# Side-chain replacements in an antibody Fv against a DUF1540 protein

The target is a DUF1540 domain-containing protein from Oscillospiraceae.

Target sequence: MSDLNCSVENCANNKRGFCCRPDIMVNGSDSESACQTFCANFIDRADGGASDAVDSSSPNRALDVHCKAENCVYNQSRACTADSVEINCTDVNGGQVKTECSTFRNKA

Starting Fv, numbered sequentially along each chain: VH: EVQLLESGGDLIQPGGSLRLSCAASGVTISSNQMSWVRQAPGKGLEWVSIIDRNGYTYYADSVKGRFTISRDNSKNTLYLQMHSLRAEDTAVYYCARFGIGSGLDVWGKGTTVTVSS VL: DIVMTQSPSFLSASVGDRVTITCRASQGVSMLLAWYQQKPGKAPKLLIQASDELASGVPSRFSGSGSGTEFTLTISSLQPEDFATYYCQQYFYYPPTFGQGTKVEIK

The two are predicted to dock like this:
Amino acid sequence: MSDLNCSVENCANNKRGFCCRPDIMVNGSDSESACQTFCANFIDRADGGASDAVDSSSPNRALDVHCKAENCVYNQSRACTADSVEINCTDVNGGQVKTECSTFRNKA
Amino acid sequence: EVQLLESGGDLIQPGGSLRLSCAASGVTISSNQMSWVRQAPGKGLEWVSIIDRNGYTYYADSVKGRFTISRDNSKNTLYLQMHSLRAEDTAVYYCARFGIGSGLDVWGKGTTVTVSS
Amino acid sequence: DIVMTQSPSFLSASVGDRVTITCRASQGVSMLLAWYQQKPGKAPKLLIQASDELASGVPSRFSGSGSGTEFTLTISSLQPEDFATYYCQQYFYYPPTFGQGTKVEIK
């Protein structure tokens, strides 16, 4: 289990910088840098599926992180071993949301 | 090795109540996300309920308000308290654990609940 | 709720055949999809998680692929012990929903 901070406030699972899910998957199986990773559980609040997102009055401070980014030093058998994980976004071209695991650290 | 063993399934009349139990060995129930999944005779799998590691609970709409998932950490046991049982609740009830990749990687043998007049 | 539709619902095959089962989600579910095998009178067994990750102890003749709305389970060379019912399940949305099942029978 890892503590999670998530700045992706546009995600329907996000509540005040935390995630309402008990688990997430970080994808980007061939990633060599953080920007090539992404949160596979992202749901844009504007999307038609947002009503099926997990909604909890008490979002999780810690959760299980399954990770396909096997080049990360924290990845052991596709489980994240970092004590703390940060999921962030970048505002590319004035509104396009992209997620990344900013905790990613390449083994190489 | 992780093992899960359900019990408490019975024949009961509509409107009745049952409590199912799931005893765990090789794993601590409170350290895992746990689920109940049911299967009506000759039918497919239906998710019933989840309790996560933080103790938050989630229910299928078909059972919401009638079923309560809980755990007793001192007995390392998961429970499903069922009230207001209906014929459509007739099924084999499985206890299962979510693995790291969020697949249900450990299942019990199931316990049979039959709701019949 | 997300509807998961499997195709075919029934399949008759011989030992040694390559078998492909598809699962279609009513909305995109990313790669958060699992496959289970169930034999009569037994509990389901996890085969694949996260669309393409083989579960521990599962033979390499099983493989999974897909993302978004379309997913496949492939058995490269069917063995006698593979005659069973197979279920997909998405866990991207709540409730996590199962497909209706695909029964694989001996020809």

All structures and binding effects here are computed rather than measured, and may be mistaken.

## 1. Heavy-chain R53Y, light-chain M31V and Y93L

Heavy-chain R53 lies against target M1 and forms a salt bridge with target D64. Light-chain M31 grazes target M25 and N27, while light-chain Y93 rests on target I43, G49 and D52. The combined change is predicted to hurt binding severely. No reliable pose emerges, no single replacement can be blamed, and the starting design remains the running best.

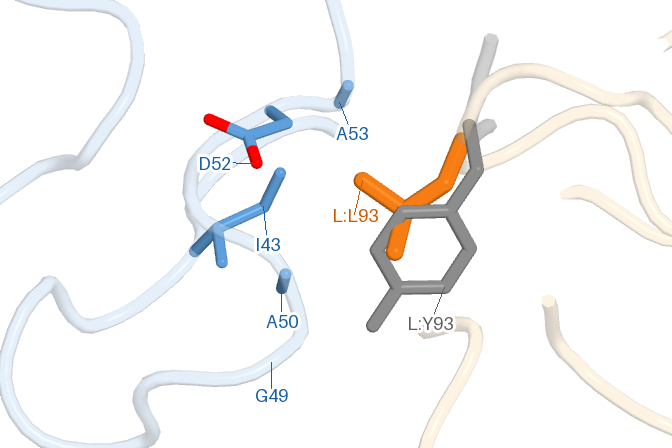
Light-chain Y93L near target I43, G49 and D52, with the old side chain gray, the new one orange and target residues blue. Here and below, any dashes link polar atoms that lie close in one sampled model; the text goes by what most predictions agree on, which may be fewer bonds.

## 2. Heavy-chain Y56I and G101S, light-chain S30L

Heavy-chain Y56 brushes target S58 and N60, heavy-chain G101 just reaches target H66, and light-chain S30 hydrogen-bonds to the target A40 backbone. After these replacements, the binder is expected to show a large loss in affinity relative to the running best. Its placement is uncertain, leaving the cause unresolved.

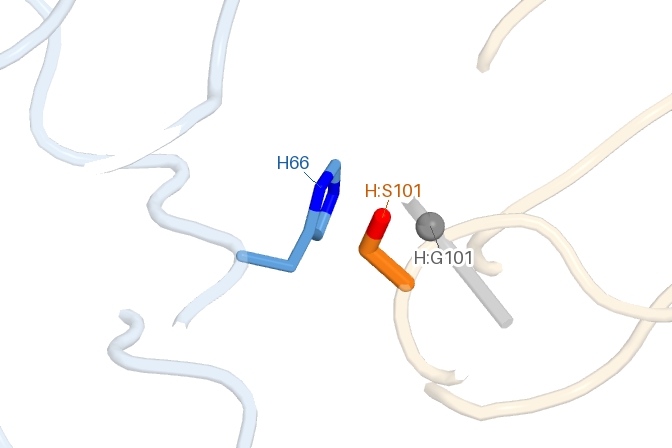
Heavy-chain G101S beside target H66, overlaid on the earlier pose.

## 3. Heavy-chain R53M, light-chain L32S and Y93N

Heavy-chain R53 pairs with target D64, light-chain L32 meets target M25, and light-chain Y93 covers target I43. This variant gives a large predicted affinity loss and no dependable pose. Removing a charge and two nonpolar surfaces together plausibly costs too much.

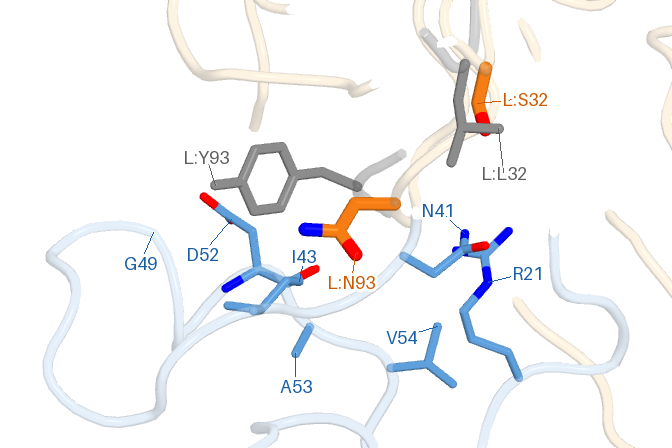
Light-chain Y93N and L32S overlaid on the earlier pose, with target R21, N41, I43 and D52.

## 4. Heavy-chain R53Y

Only the arginine contacting target M1 and D64 is replaced. The R53Y variant is predicted to lose much of its affinity for the target. It cannot be placed confidently, probably because neutral tyrosine cannot sustain the salt bridge.

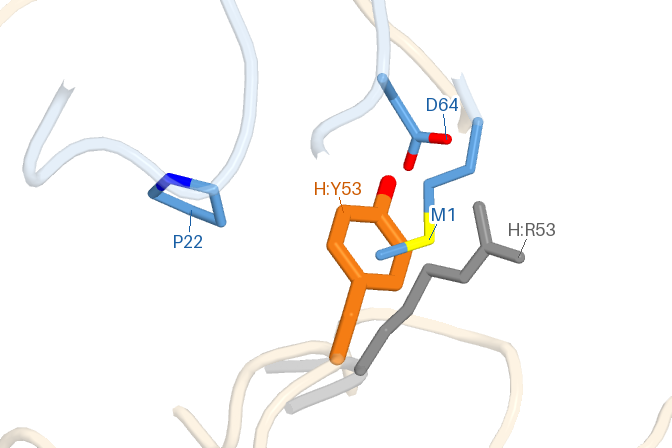
Heavy-chain R53Y overlaid on the earlier pose, near target M1, P22 and D64.

## 5. Heavy-chain Y58H, light-chain S30N and P96Y

Heavy-chain Y58 skims target C20 and V54, light-chain S30 bonds to the target A40 backbone, and light-chain P96 makes no lasting contact. The change is predicted to help binding, and all three replacements enter the running best.

Light-chain N30 hydrogen-bonds to target N27 and rests against target A40. Heavy-chain H58 lightly meets target A53, S56 and S57, and light-chain Y96 grazes target R21. Elsewhere, heavy-chain R53 gains a bond to the target P22 backbone, and light-chain M31 and L32 settle against target K68 and A40, respectively. Light-chain D1 no longer sits near the like-charged target D52, although light-chain F92 loses its backbone bond to target R21. Asparagine's longer polar reach and the relieved repulsion may both contribute, but no replacement can be credited alone.

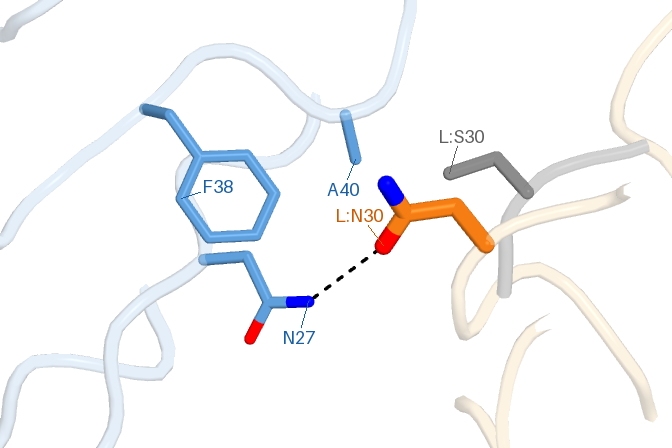
Light-chain S30N with target N27, F38 and A40.

## 6. Light-chain D52W

Light-chain D52 forms a salt bridge with target K68. After D52W, the binder is expected to show far lower affinity than the running best. No convincing pose remains, suggesting that a bulky, neutral indole cannot stand in for the carboxylate.

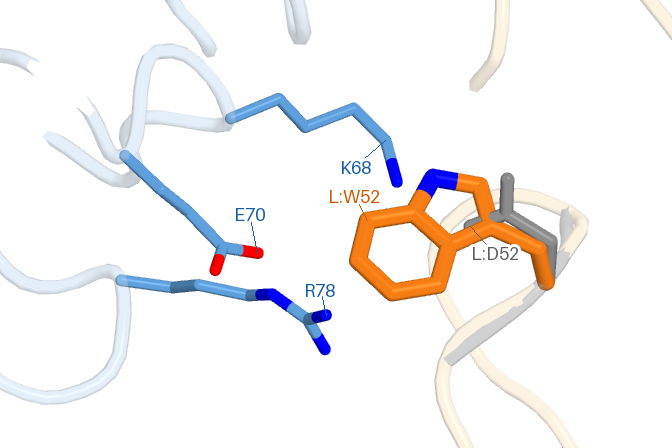
Light-chain D52W overlaid on the earlier pose, near target K68, E70 and R78.

## 7. Light-chain M31V

Light-chain M31 lies against target K68. Variant M31V gives a predicted affinity gain and becomes the running best. Valine touches the same lysine, so the contacts do not explain the gain, though a shorter, branched side chain may sacrifice less flexibility on binding. This replacement also appears in step 1, where its companions or the different background may mask a benefit.

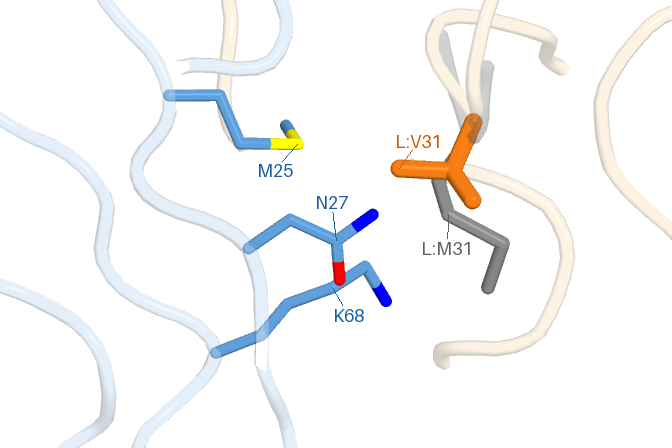
Light-chain M31V with target M25, N27 and K68.

## 8. Light-chain Y91L

Light-chain Y91 makes only glancing contact with target M25. The Y91L variant is predicted to lose affinity and is set aside. Leucine brushes target R21 instead, while heavy-chain I100 loses its backbone hydrogen bond to target D23 and its packing against target D23 and I24. The tyrosine may therefore act indirectly, bracing CDR-H3 against the target strand.

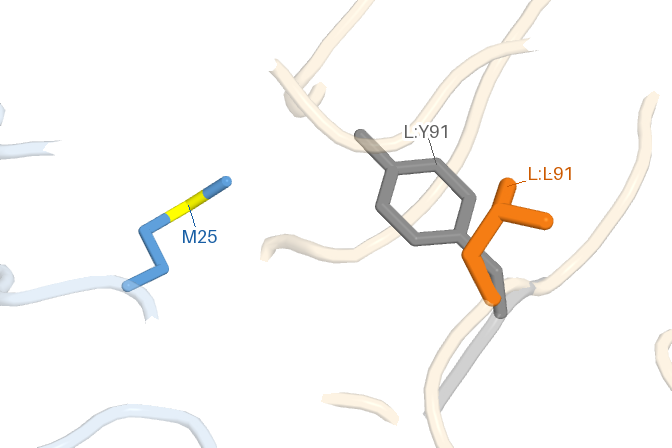
Light-chain Y91L beside target M25.

## 9. Heavy-chain N54S, light-chain E53D and Y96E

Heavy-chain N54 hydrogen-bonds to target N60. Light-chain E53 bonds to target H66 and forms salt bridges with target K68 and R78, while light-chain Y96 grazes target R21. The change is computed to hurt binding greatly, leaving no trustworthy pose. The shorter serine and aspartate may fail to reach their partners, but the three effects cannot be separated.

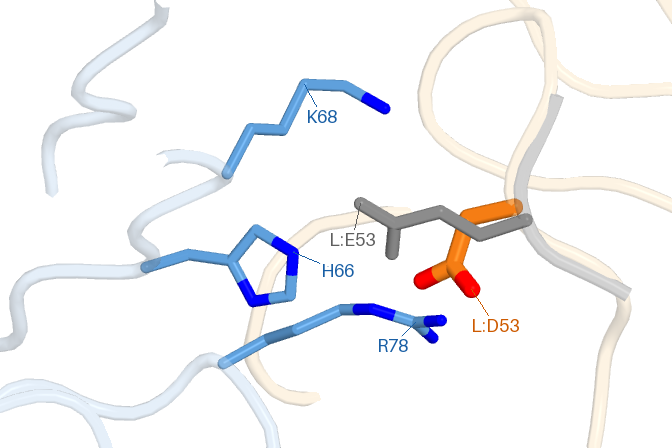
Light-chain E53D overlaid on the earlier pose, with target H66, K68 and R78.

## 10. Heavy-chain I100L, light-chain D52E and Y94I

Heavy-chain I100 lies along target D23, I24 and M25, light-chain D52 pairs with target K68, and light-chain Y94 rests on target A53. After these replacements, the binder is expected to fall far below the running best in affinity. The pose is unresolved. Two replacements are conservative, so shape and reach may matter, although losing the aromatic ring could equally be responsible.

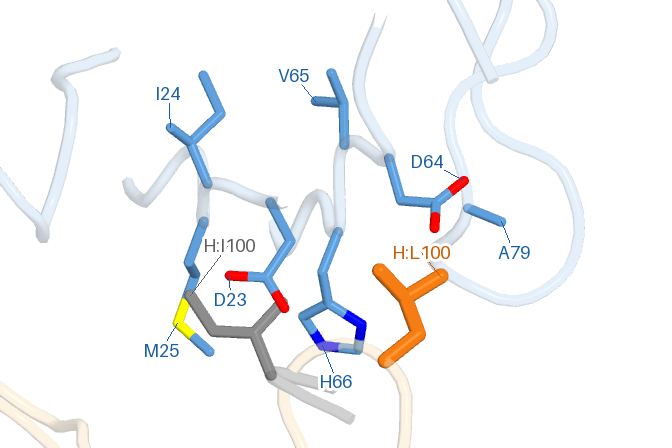
Heavy-chain I100L with target D23, I24, M25 and H66.

## 11. Heavy-chain F98N, light-chain A50T and Y91R

Heavy-chain F98 has no persistent target contact. Light-chain A50 meets target M25 and bonds through its backbone to target K68, and light-chain Y91 skims target M25. This variant yields a large predicted affinity loss.

Light-chain T50 adds packing and a hydrogen bond to target K68, and light-chain R91 brushes target R21 and D23. However, heavy-chain I100 loses its hold on target D23, and heavy-chain R53 its bond to target P22. The resemblance to step 8 suggests that removing light-chain Y91 contributes.

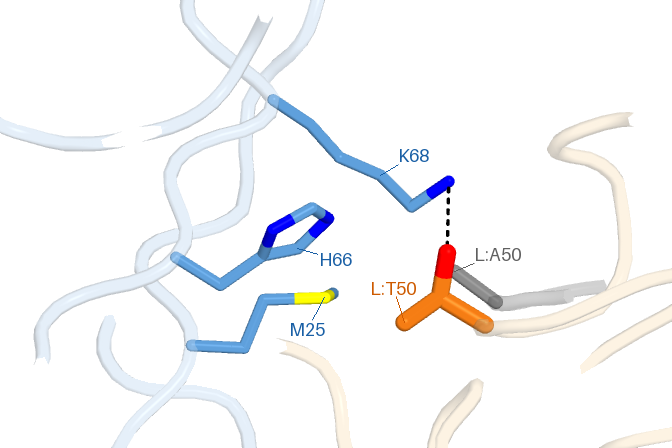
Light-chain A50T with target M25, H66 and K68.

## 12. Heavy-chain R53Y

In the running best, heavy-chain R53 touches target M1, bonds to the target P22 backbone and pairs with target D64. The R53Y variant is predicted to lose affinity for the target. Unlike in step 4, a pose survives, with tyrosine lying against all three residues and hydrogen-bonding to target P22 and D64. These contacts apparently do not repay the lost salt bridge.

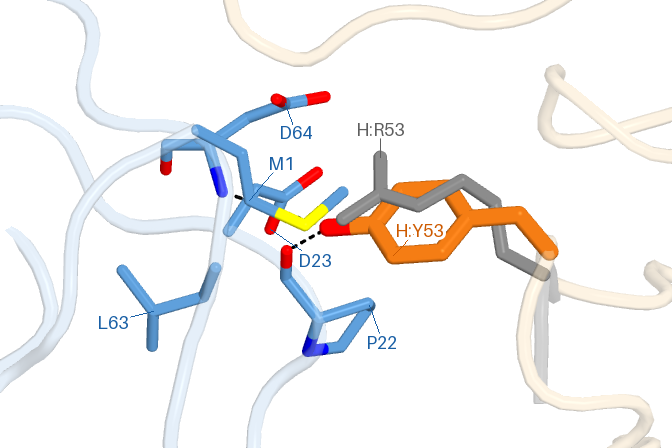
Heavy-chain R53Y with target M1, P22 and D64.

## 13. Heavy-chain Q33R, light-chain N30T and F92L

Heavy-chain Q33 hydrogen-bonds to target D23 and light-chain N30 to target N27, while light-chain F92 covers target N41 and I43. The change is predicted to hurt binding severely.

Heavy-chain R33 gains a salt bridge with target D55 but approaches the positive target R21, and the bonds from heavy-chain positions 33 and 100 to target D23 disappear. Light-chain T30 bonds to the target A40 backbone instead of N27, and light-chain L92 retains only target I43. Repulsion and lost contacts probably outweigh the additions.

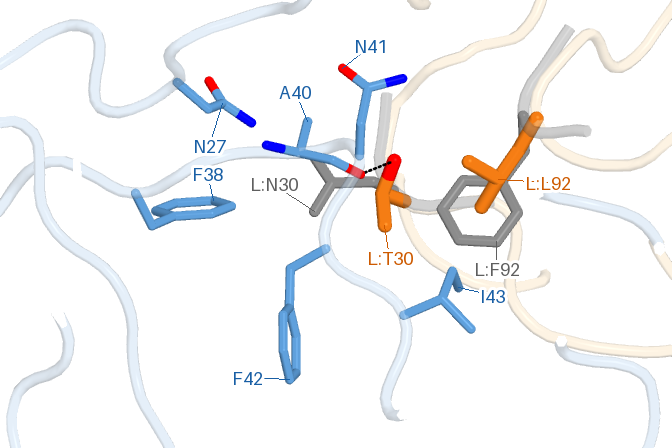
Light-chain F92L and N30T with target N27, A40, N41 and I43.

## 14. Light-chain E53K

Light-chain E53 engages target H66, K68 and R78. After E53K, the binder is expected to show a large loss in affinity relative to the running best. It finds no reliable pose, most likely because lysine turns two salt bridges into repulsions.

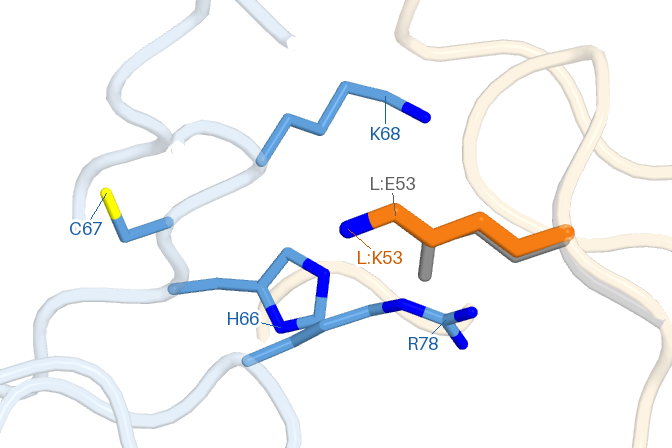
Light-chain E53K overlaid on the earlier pose, near target H66, K68 and R78.

## 15. Heavy-chain Y56D and G101R, light-chain L32F

Heavy-chain Y56 now rests on target S57 and S58, hydrogen-bonding to the latter. Heavy-chain G101 grazes target M25 and H66, and light-chain L32 sits against target M25 and A40. This variant gives a large predicted affinity loss and cannot be placed with confidence. Crowding around target M25 and the loss of tyrosine packing are both plausible causes.

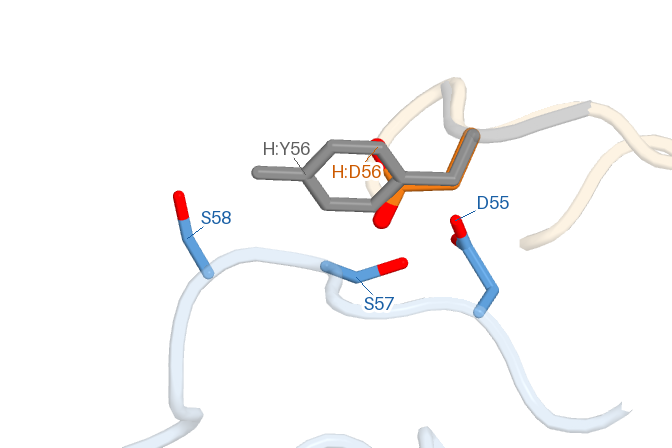
Heavy-chain Y56D overlaid on the earlier pose, with target D55, S57 and S58.

## 16. Light-chain D52Y

Tyrosine replaces the aspartate paired with target K68. The D52Y variant is predicted to lose much of its affinity. The new side chain lies against that lysine and hydrogen-bonds to it, but carries no charge. Together with step 6, this suggests that the position favors a small acid over an aromatic ring.

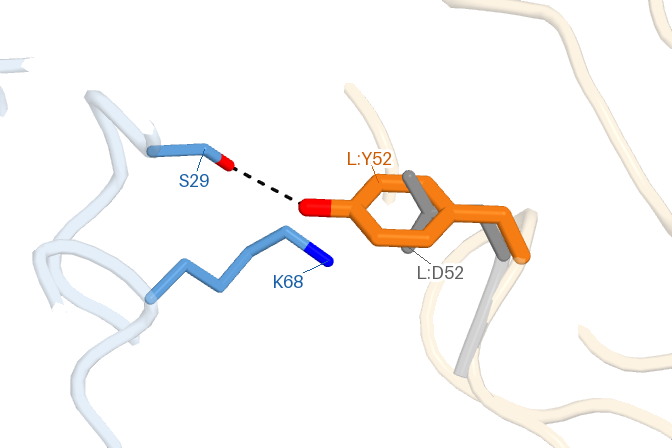
Light-chain D52Y with target S29 and K68.

## The resulting design and the target's preferences

The best design comes from step 7 and carries heavy-chain Y58H with light-chain S30N, M31V and P96Y. Its predicted binding is far better than that of the starting Fv, and its interface is modelled with moderate confidence.

Final Fv: VH: EVQLLESGGDLIQPGGSLRLSCAASGVTISSNQMSWVRQAPGKGLEWVSIIDRNGYTHYADSVKGRFTISRDNSKNTLYLQMHSLRAEDTAVYYCARFGIGSGLDVWGKGTTVTVSS VL: DIVMTQSPSFLSASVGDRVTITCRASQGVNVLLAWYQQKPGKAPKLLIQASDELASGVPSRFSGSGSGTEFTLTISSLQPEDFATYYCQQYFYYPYTFGQGTKVEIK

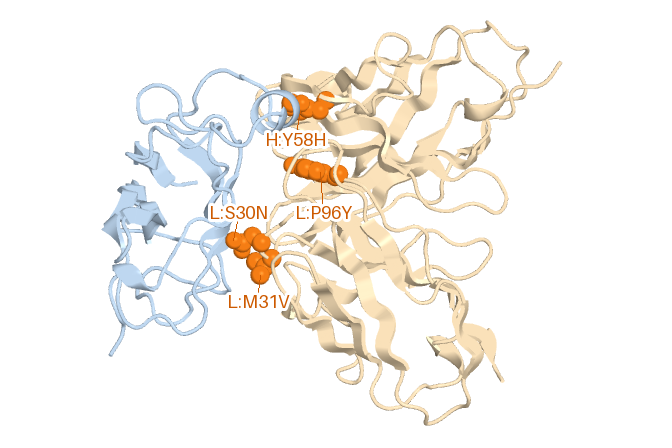
The final complex, with the target pale blue, the binder pale orange and side chains that differ from the start as orange spheres.

The predictions most clearly favor complementary charges: arginine at heavy-chain 53 for target D64, aspartate at light-chain 52 for target K68, and glutamate at light-chain 53 for target K68 and R78. They also favor compact valine at light-chain 31 and tyrosine at light-chain 91, which seems to hold heavy-chain I100 against target residues 23 to 25.

Support is weaker for positions changed only in combination. There, the preferred model uses neutral amides at heavy-chain 33 and 54 and light-chain 30 to bond with target D23, N60 and N27, respectively. Light-chain L32 and A50 offer nonpolar surface to target M25, the rings of light-chain F92 and Y93 cover target I43, and heavy-chain Y56 and H58 meet the target loop spanning D55 to S58.

The predictions disfavor exchanging salt bridges for aromatic contacts, placing a positive charge against target K68 and R78, and loosening the hold on target D23, even when new contacts appear elsewhere.